# Designing a nanobody against Sigma-70 region 2

The target is Sigma-70 region 2 from Micromonosporaceae.

Target sequence: MRADAEREYVEYARAGVPRLQRLAYTLCGDAHRASDLVQNTLVKLYTRWHRIRTVEHLDAYVRKMLLRQFLIEQRNPCARIRLSREVSNGG

Starting nanobody, numbered sequentially along the chain: EVQLVESGGGLVQPGGSLRLSCAASGSISHFYLMAWYRQAPGKGRELVAGIILDGGTRYADSVKGRFTISRDNAKNTLYLQMNSLRPEDTAVYYCAFVNPERGSDDELVYWGQGTLVTVSS

Every structure and binding outcome here is a computer prediction, not a measurement.

## 1. T57→A

We begin in the nanobody's CDR2 with T57→A, at a residue that makes no lasting contact with the target. The mutation is predicted to strengthen binding, and this variant becomes the running best. Alanine makes no lasting contact either, so the contacts leave the gain unexplained.

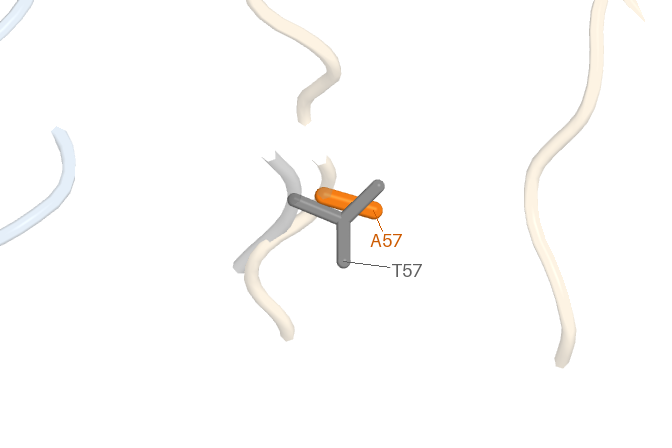
T57→A, with the old binder overlaid on the new model, the old side chain gray and the new one orange; target residues, blue in these close-ups, are too distant to appear. Each close-up shows one of several predicted models, with close polar atoms joined by dashes; the text follows the consensus of the predictions, so the two can differ.

## 2. Y32→S and L33→I

Now to CDR1, for Y32→S and L33→I. Y32 lies against target K64, L67 and R68 and hydrogen-bonds to R68, while L33 meets target L67, F70 and L71. The pair is predicted to impair binding severely, and we drop it. The nanobody can no longer be placed with confidence. Losing a ring and reshaping its neighbor may both disturb this greasy patch.

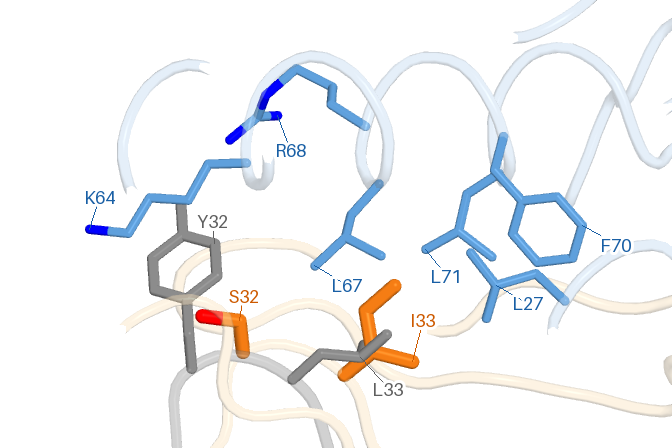
Y32→S and L33→I, with target L27, K64, L67, R68, F70 and L71.

## 3. L33→W and R102→I

L33→W enlarges the leucine on that patch, and R102→I replaces a CDR3 residue whose backbone hydrogen-bonds to target R63. This variant is predicted to be strongly deleterious and is set aside. The backbone bond survives, but W33 touches target L27 and F70, giving up L67 and L71, and the nanobody's Y32 loses target K64 and R68. Tryptophan may be too bulky here, though it is not tested alone.

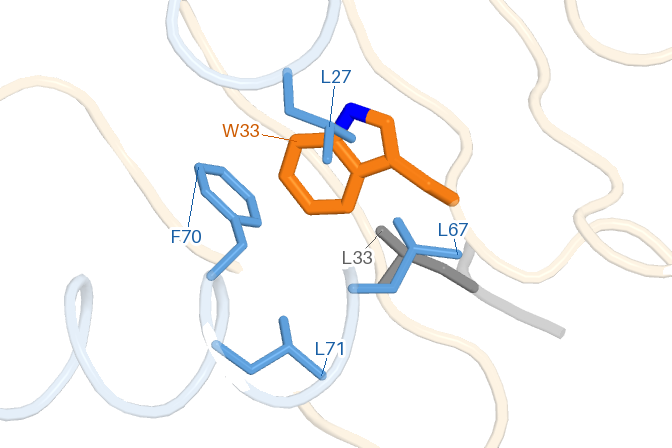
L33→W, with target L27, L67, F70 and L71.

## 4. E101→Y

In CDR3, E101→Y removes a salt bridge to target K64. The mutation is predicted to be neutral, so the running best stands. Tyrosine hydrogen-bonds to that same lysine and rests against target A60, which may make up for the lost charge pair.

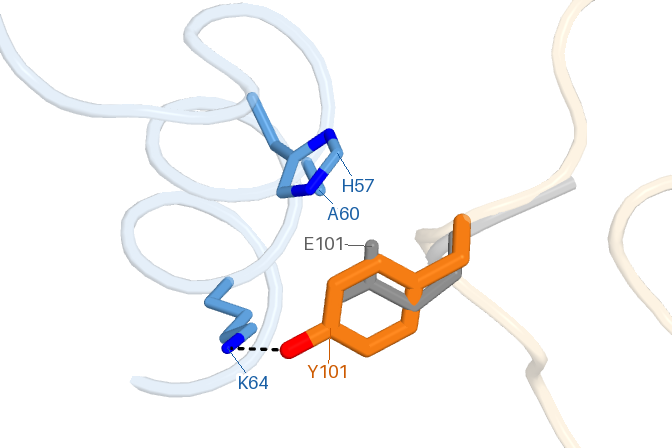
E101→Y, with target H57, A60 and K64.

## 5. P100→S and E101→Y

Take E101→Y again, now with P100→S. Besides the glutamate's salt bridge, this changes a proline that nestles against target R63, K64 and L67, its backbone bonded to R63. The combination is predicted to weaken binding sharply and is not kept. Serine retains the backbone bond and the K64 contact, but Y101 only grazes the target. Since the tyrosine alone is tolerated, suspicion falls on losing proline, whose rigid ring may hold the loop in shape.

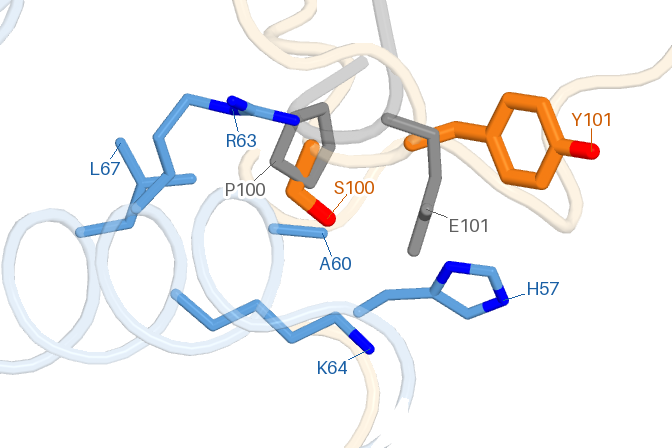
P100→S and E101→Y, with target H57, A60, R63, K64 and L67.

## 6. G103→L and V109→Y

Further along CDR3 come G103→L and V109→Y. The glycine's backbone hydrogen-bonds to target R19, and the valine touches target T26. Together they are predicted to impair binding, and we leave them behind. Yet the backbone bond persists, and Y109 adds contact with target L23 and a hydrogen bond to T26. The contacts don't explain the loss; perhaps the loop needs glycine's flexibility.

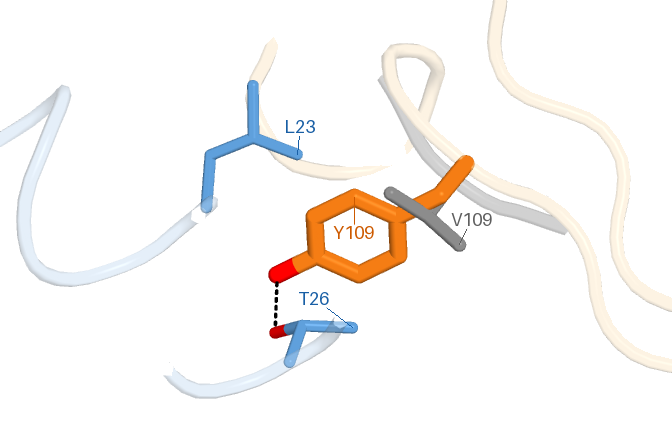
V109→Y, with target L23 and T26.

## 7. L33→F and I51→P

L33→F puts a ring where leucine meets target L67, F70 and L71, and I51→P changes a CDR2 residue that just brushes L71. This variant is predicted to be highly deleterious, and out it goes. No reliable binding arrangement emerges. Phenylalanine could crowd the patch, or proline could distort the strand leading into CDR2.

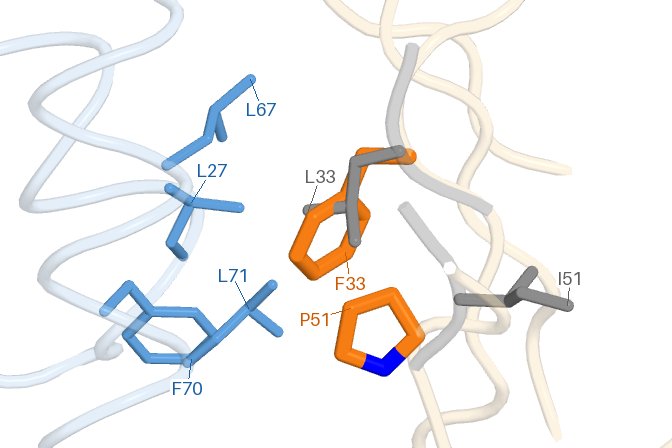
L33→F and I51→P, with target L27, L67, F70 and L71.

## 8. V98→L

V98→L lengthens a CDR3 side chain that sits against target L67. This is predicted to weaken binding, so valine stays. Leucine keeps L67 and reaches target L27 too. Notice that extra contact need not mean a better fit: the space may simply suit the more compact valine.

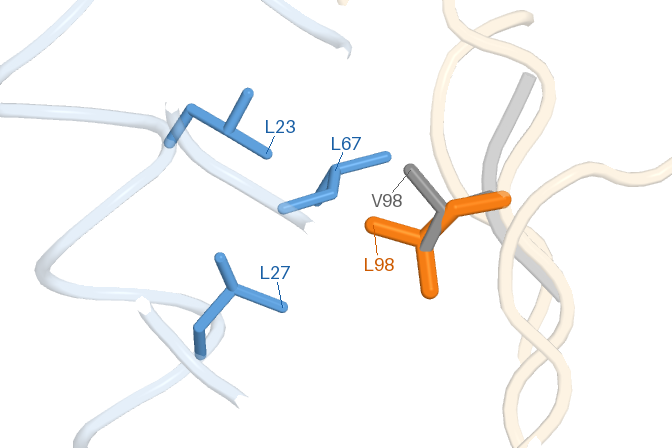
V98→L, with target L23, L27 and L67.

## 9. I51→T and S104→Y

Next are two peripheral positions, with I51→T and S104→Y. The isoleucine skims target L71, and the serine, in CDR3, skims target R19. The pair is predicted to be neutral and is not carried forward. Y104 lies against target R19 and R63, but the nanobody loses G103's bond to R19 and D105's salt bridge to target R22. Gains and losses may cancel.

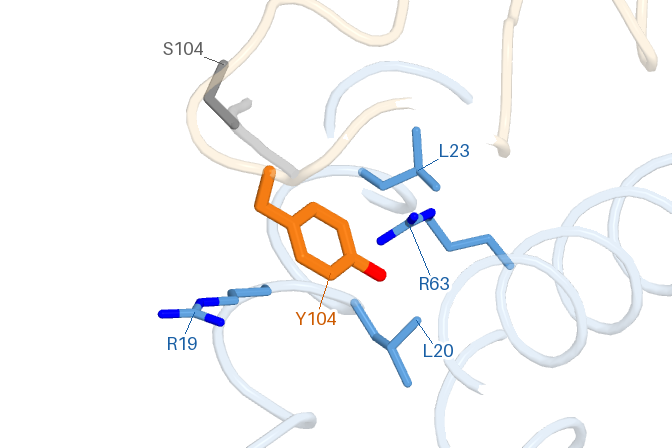
S104→Y, with target R19, L20, L23 and R63.

## 10. Y32→K and V98→N

Y32→K and V98→N change two residues that touch target L67, the tyrosine also contacting K64 and R68. They are predicted to impair binding greatly, and we keep neither. The model gives no trustworthy placement. Plausibly, lysine is repelled by its positive target neighbors, and polar asparagine is a poor partner for a leucine.

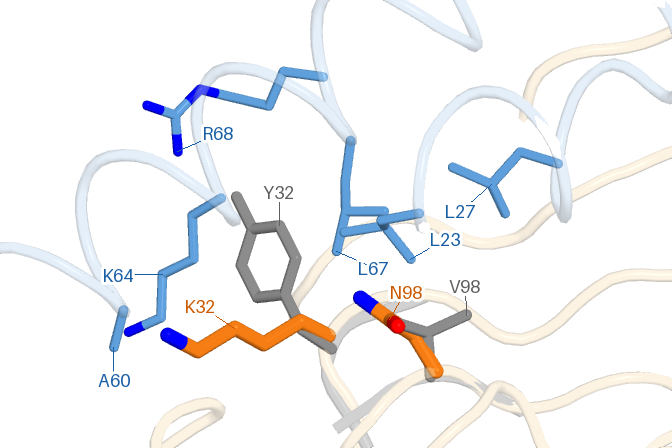
Y32→K and V98→N laid onto the earlier design's model, with target L23, L27, A60, K64, L67 and R68.

## 11. I28→T and I52→L

I28→T alters a CDR1 residue with no persistent target contact, while I52→L alters a CDR2 residue resting on target L71. The pair is predicted to improve binding and gives us a new running best. T28 stays clear of the target, and L52 now touches target R68 as well as L71. Leucine's branching may fit better, but we cannot divide the credit between the mutations.

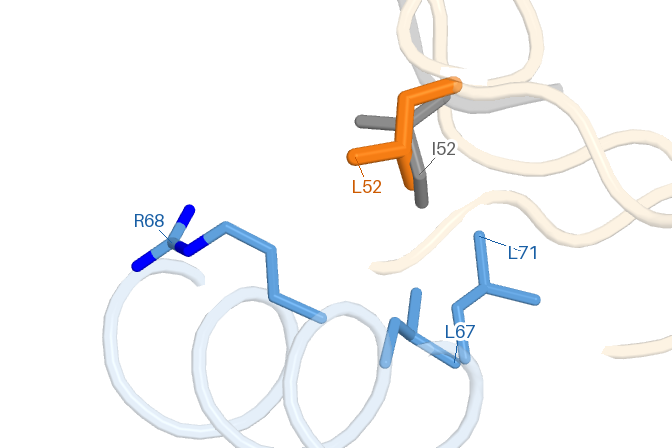
I52→L, with target L67, R68 and L71.

## 12. Y32→F and D105→Q

Y32→F removes the hydroxyl from the tyrosine that bonds to target R68. D105→Q neutralizes a CDR3 aspartate salt-bridged to target R19 and R22. This variant is predicted to be neutral, and the running best holds. F32 still covers target K64, L67 and R68, and Q105 touches R22. Apparently the ring at 32 matters more than its hydrogen bond, and the salt bridges are dispensable.

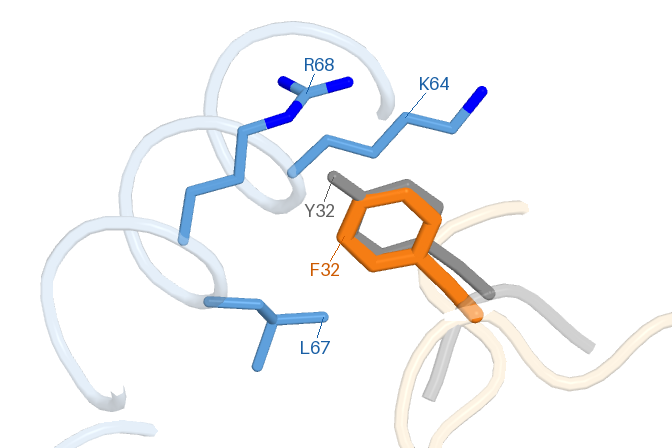
Y32→F, with target K64, L67 and R68.

## 13. L52→F and R102→K

L52→F enlarges the leucine against target R68 and L71, and R102→K changes the residue whose backbone bonds to target R63. The pair is predicted to be deleterious and is discarded. F52 adds target L67, and K102 keeps the bond, so no lost contact accounts for this. The ring may crowd the site, or arginine may help in ways the contacts don't show.

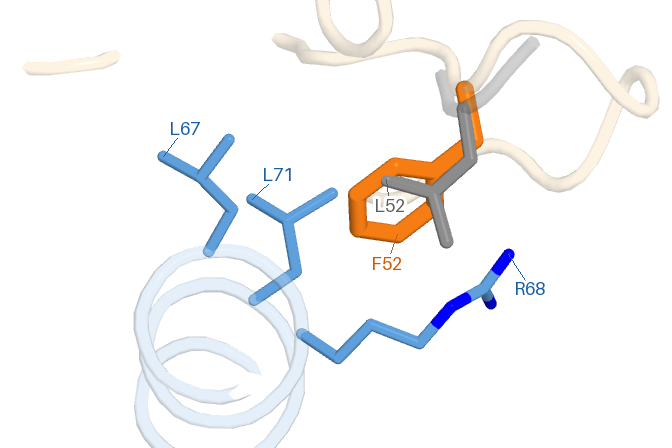
L52→F, with target L67, R68 and L71.

## 14. E101→D and L108→F

Within CDR3, E101→D shortens the acid paired with target K64, and L108→F enlarges a residue touching target L23 and R63. These are predicted to weaken binding, so both are dropped. F108 keeps the same partners, while D101 loses the salt bridge and only skims target A60 and R63. Aspartate may be too short to reach the lysine, although the phenylalanine could share the blame.

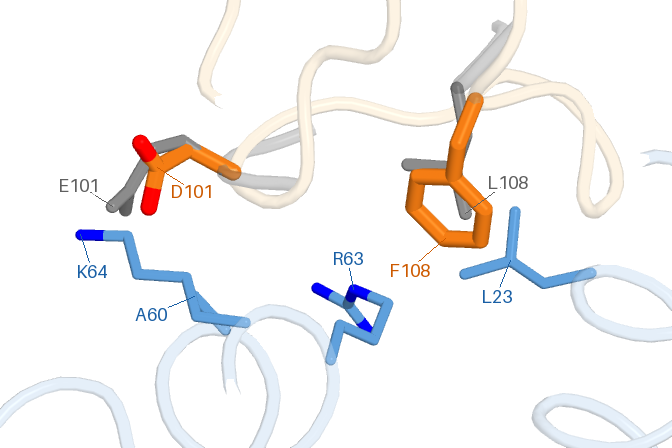
E101→D and L108→F, with target L23, A60, R63 and K64.

## 15. S104→A and D105→K

S104→A trims the serine near target R19, and D105→K reverses the charge paired with target R19 and R22. The variant is predicted to leave binding about the same, and we pass over it. A104 makes only glancing contact and K105 has no stable partner, suggesting that this stretch of loop contributes little.

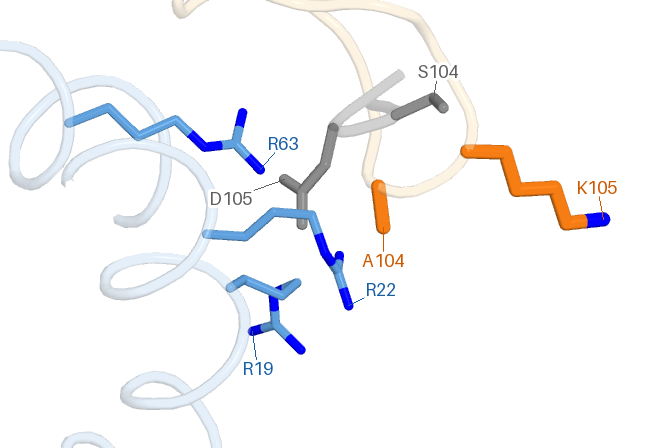
S104→A and D105→K, with target R19, R22 and R63.

## 16. E101→Y

E101→Y returns, now on the running best with T28 and L52, again replacing the salt bridge to target K64. It is predicted to be neutral, so glutamate remains. Tyrosine hydrogen-bonds to the lysine and touches target H57 and A60. Either long side chain seems able to serve here.

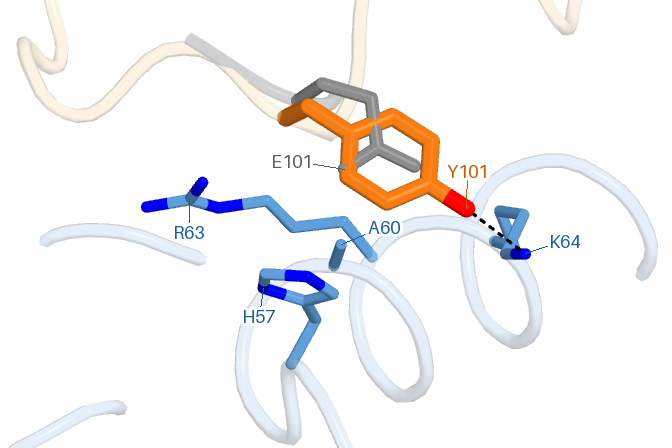
E101→Y, with target H57, A60, R63 and K64.

## 17. D105→E

D105→E lengthens the acid that pairs with target R19 and R22. Binding is predicted to stay much the same, and the running best is unchanged. Glutamate forms no lasting contact, another sign that those salt bridges add little, perhaps because water competes for them.

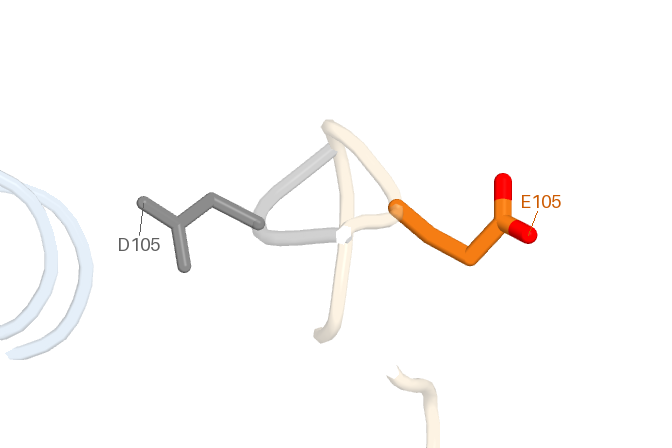
D105→E, with the old binder overlaid on the new model and no target residue near enough to draw.

## 18. R58→A and D105→E

Here D105→E, at the aspartate bridging to target R19 and R22, comes with R58→A in CDR2. R58 touches target L71 and R75, putting two positive charges close together. The pair is predicted to be beneficial and becomes the running best. E105 again has no steady partner. A58 fits against target L71, Q74 and R75, and the backbone of the nanobody's A57 gains a hydrogen bond to R75. Because D105→E alone is neutral, the gain likely comes from R58→A, which would relieve repulsion and make room.

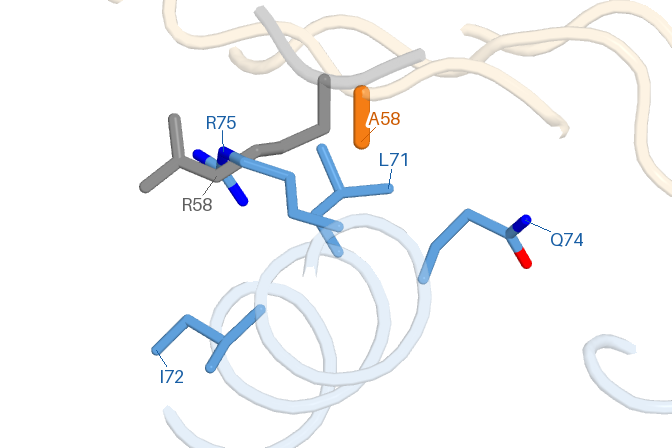
R58→A, with target L71, I72, Q74 and R75.

## 19. S104→T

S104→T adds a methyl group to the serine that brushes target R19. The mutation is predicted to be neutral and is not adopted. Threonine makes fuller contact with R19, but this position again seems indifferent to its side chain.

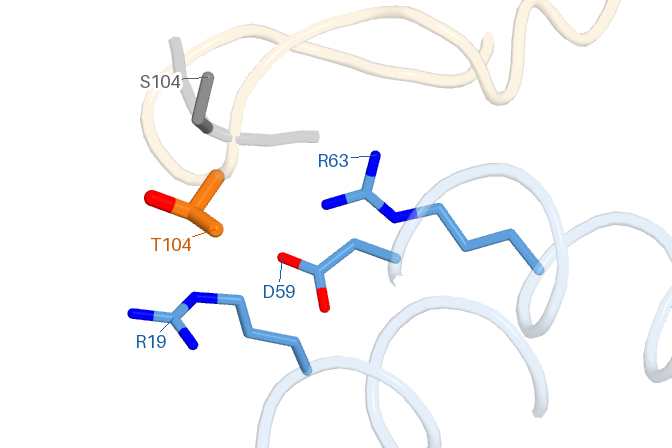
S104→T, with target R19, D59 and R63.

## What this target wants

The overall best is variant 18, carrying I28→T, I52→L, T57→A, R58→A and D105→E. It is predicted to bind far more strongly than the starting nanobody, with a confidently modelled interface.

Final sequence: EVQLVESGGGLVQPGGSLRLSCAASGSTSHFYLMAWYRQAPGKGRELVAGILLDGGAAYADSVKGRFTISRDNAKNTLYLQMNSLRPEDTAVYYCAFVNPERGSEDELVYWGQGTLVTVSS

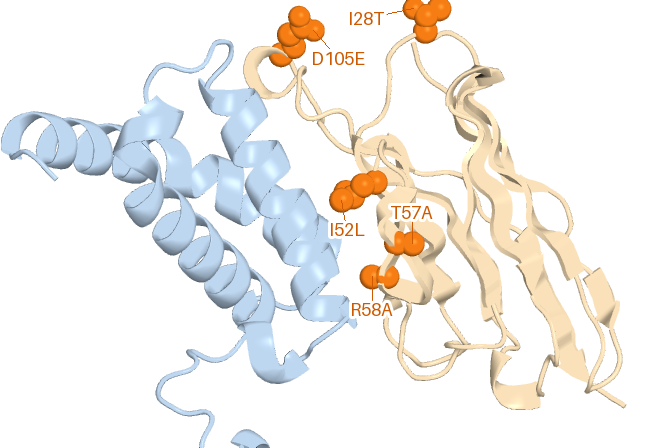
The whole final complex, with the target pale blue, the binder pale orange and the side chains that differ from the start as orange spheres.

The predictions favor a snug hydrophobic cover for the target's helical L67, F70 and L71. On the nanobody, that means an aromatic ring at 32, leucine at 33 and 52, and compact valine at 98. Nanobody Y37, L47, L108, V109 and W111 extend the interface over target L23, T26, L27 and Q74.

Around that patch the target is positively charged. There the predictions favor a small, uncharged nanobody residue at 58, proline at 100, and glutamate or tyrosine at 101 to reach target K64. The best design also bonds to target R19, R63 and R75 through its backbone. Nanobody positions 104 and 105 are permissive.

What should we avoid? The predictions argue against positive charge facing target R75 and against a larger residue at nanobody position 98. More tentatively, since these mutations come in pairs, they disfavor losing the ring at 32 or the proline at 100, shortening 101, and adding bulk at 33 or 52.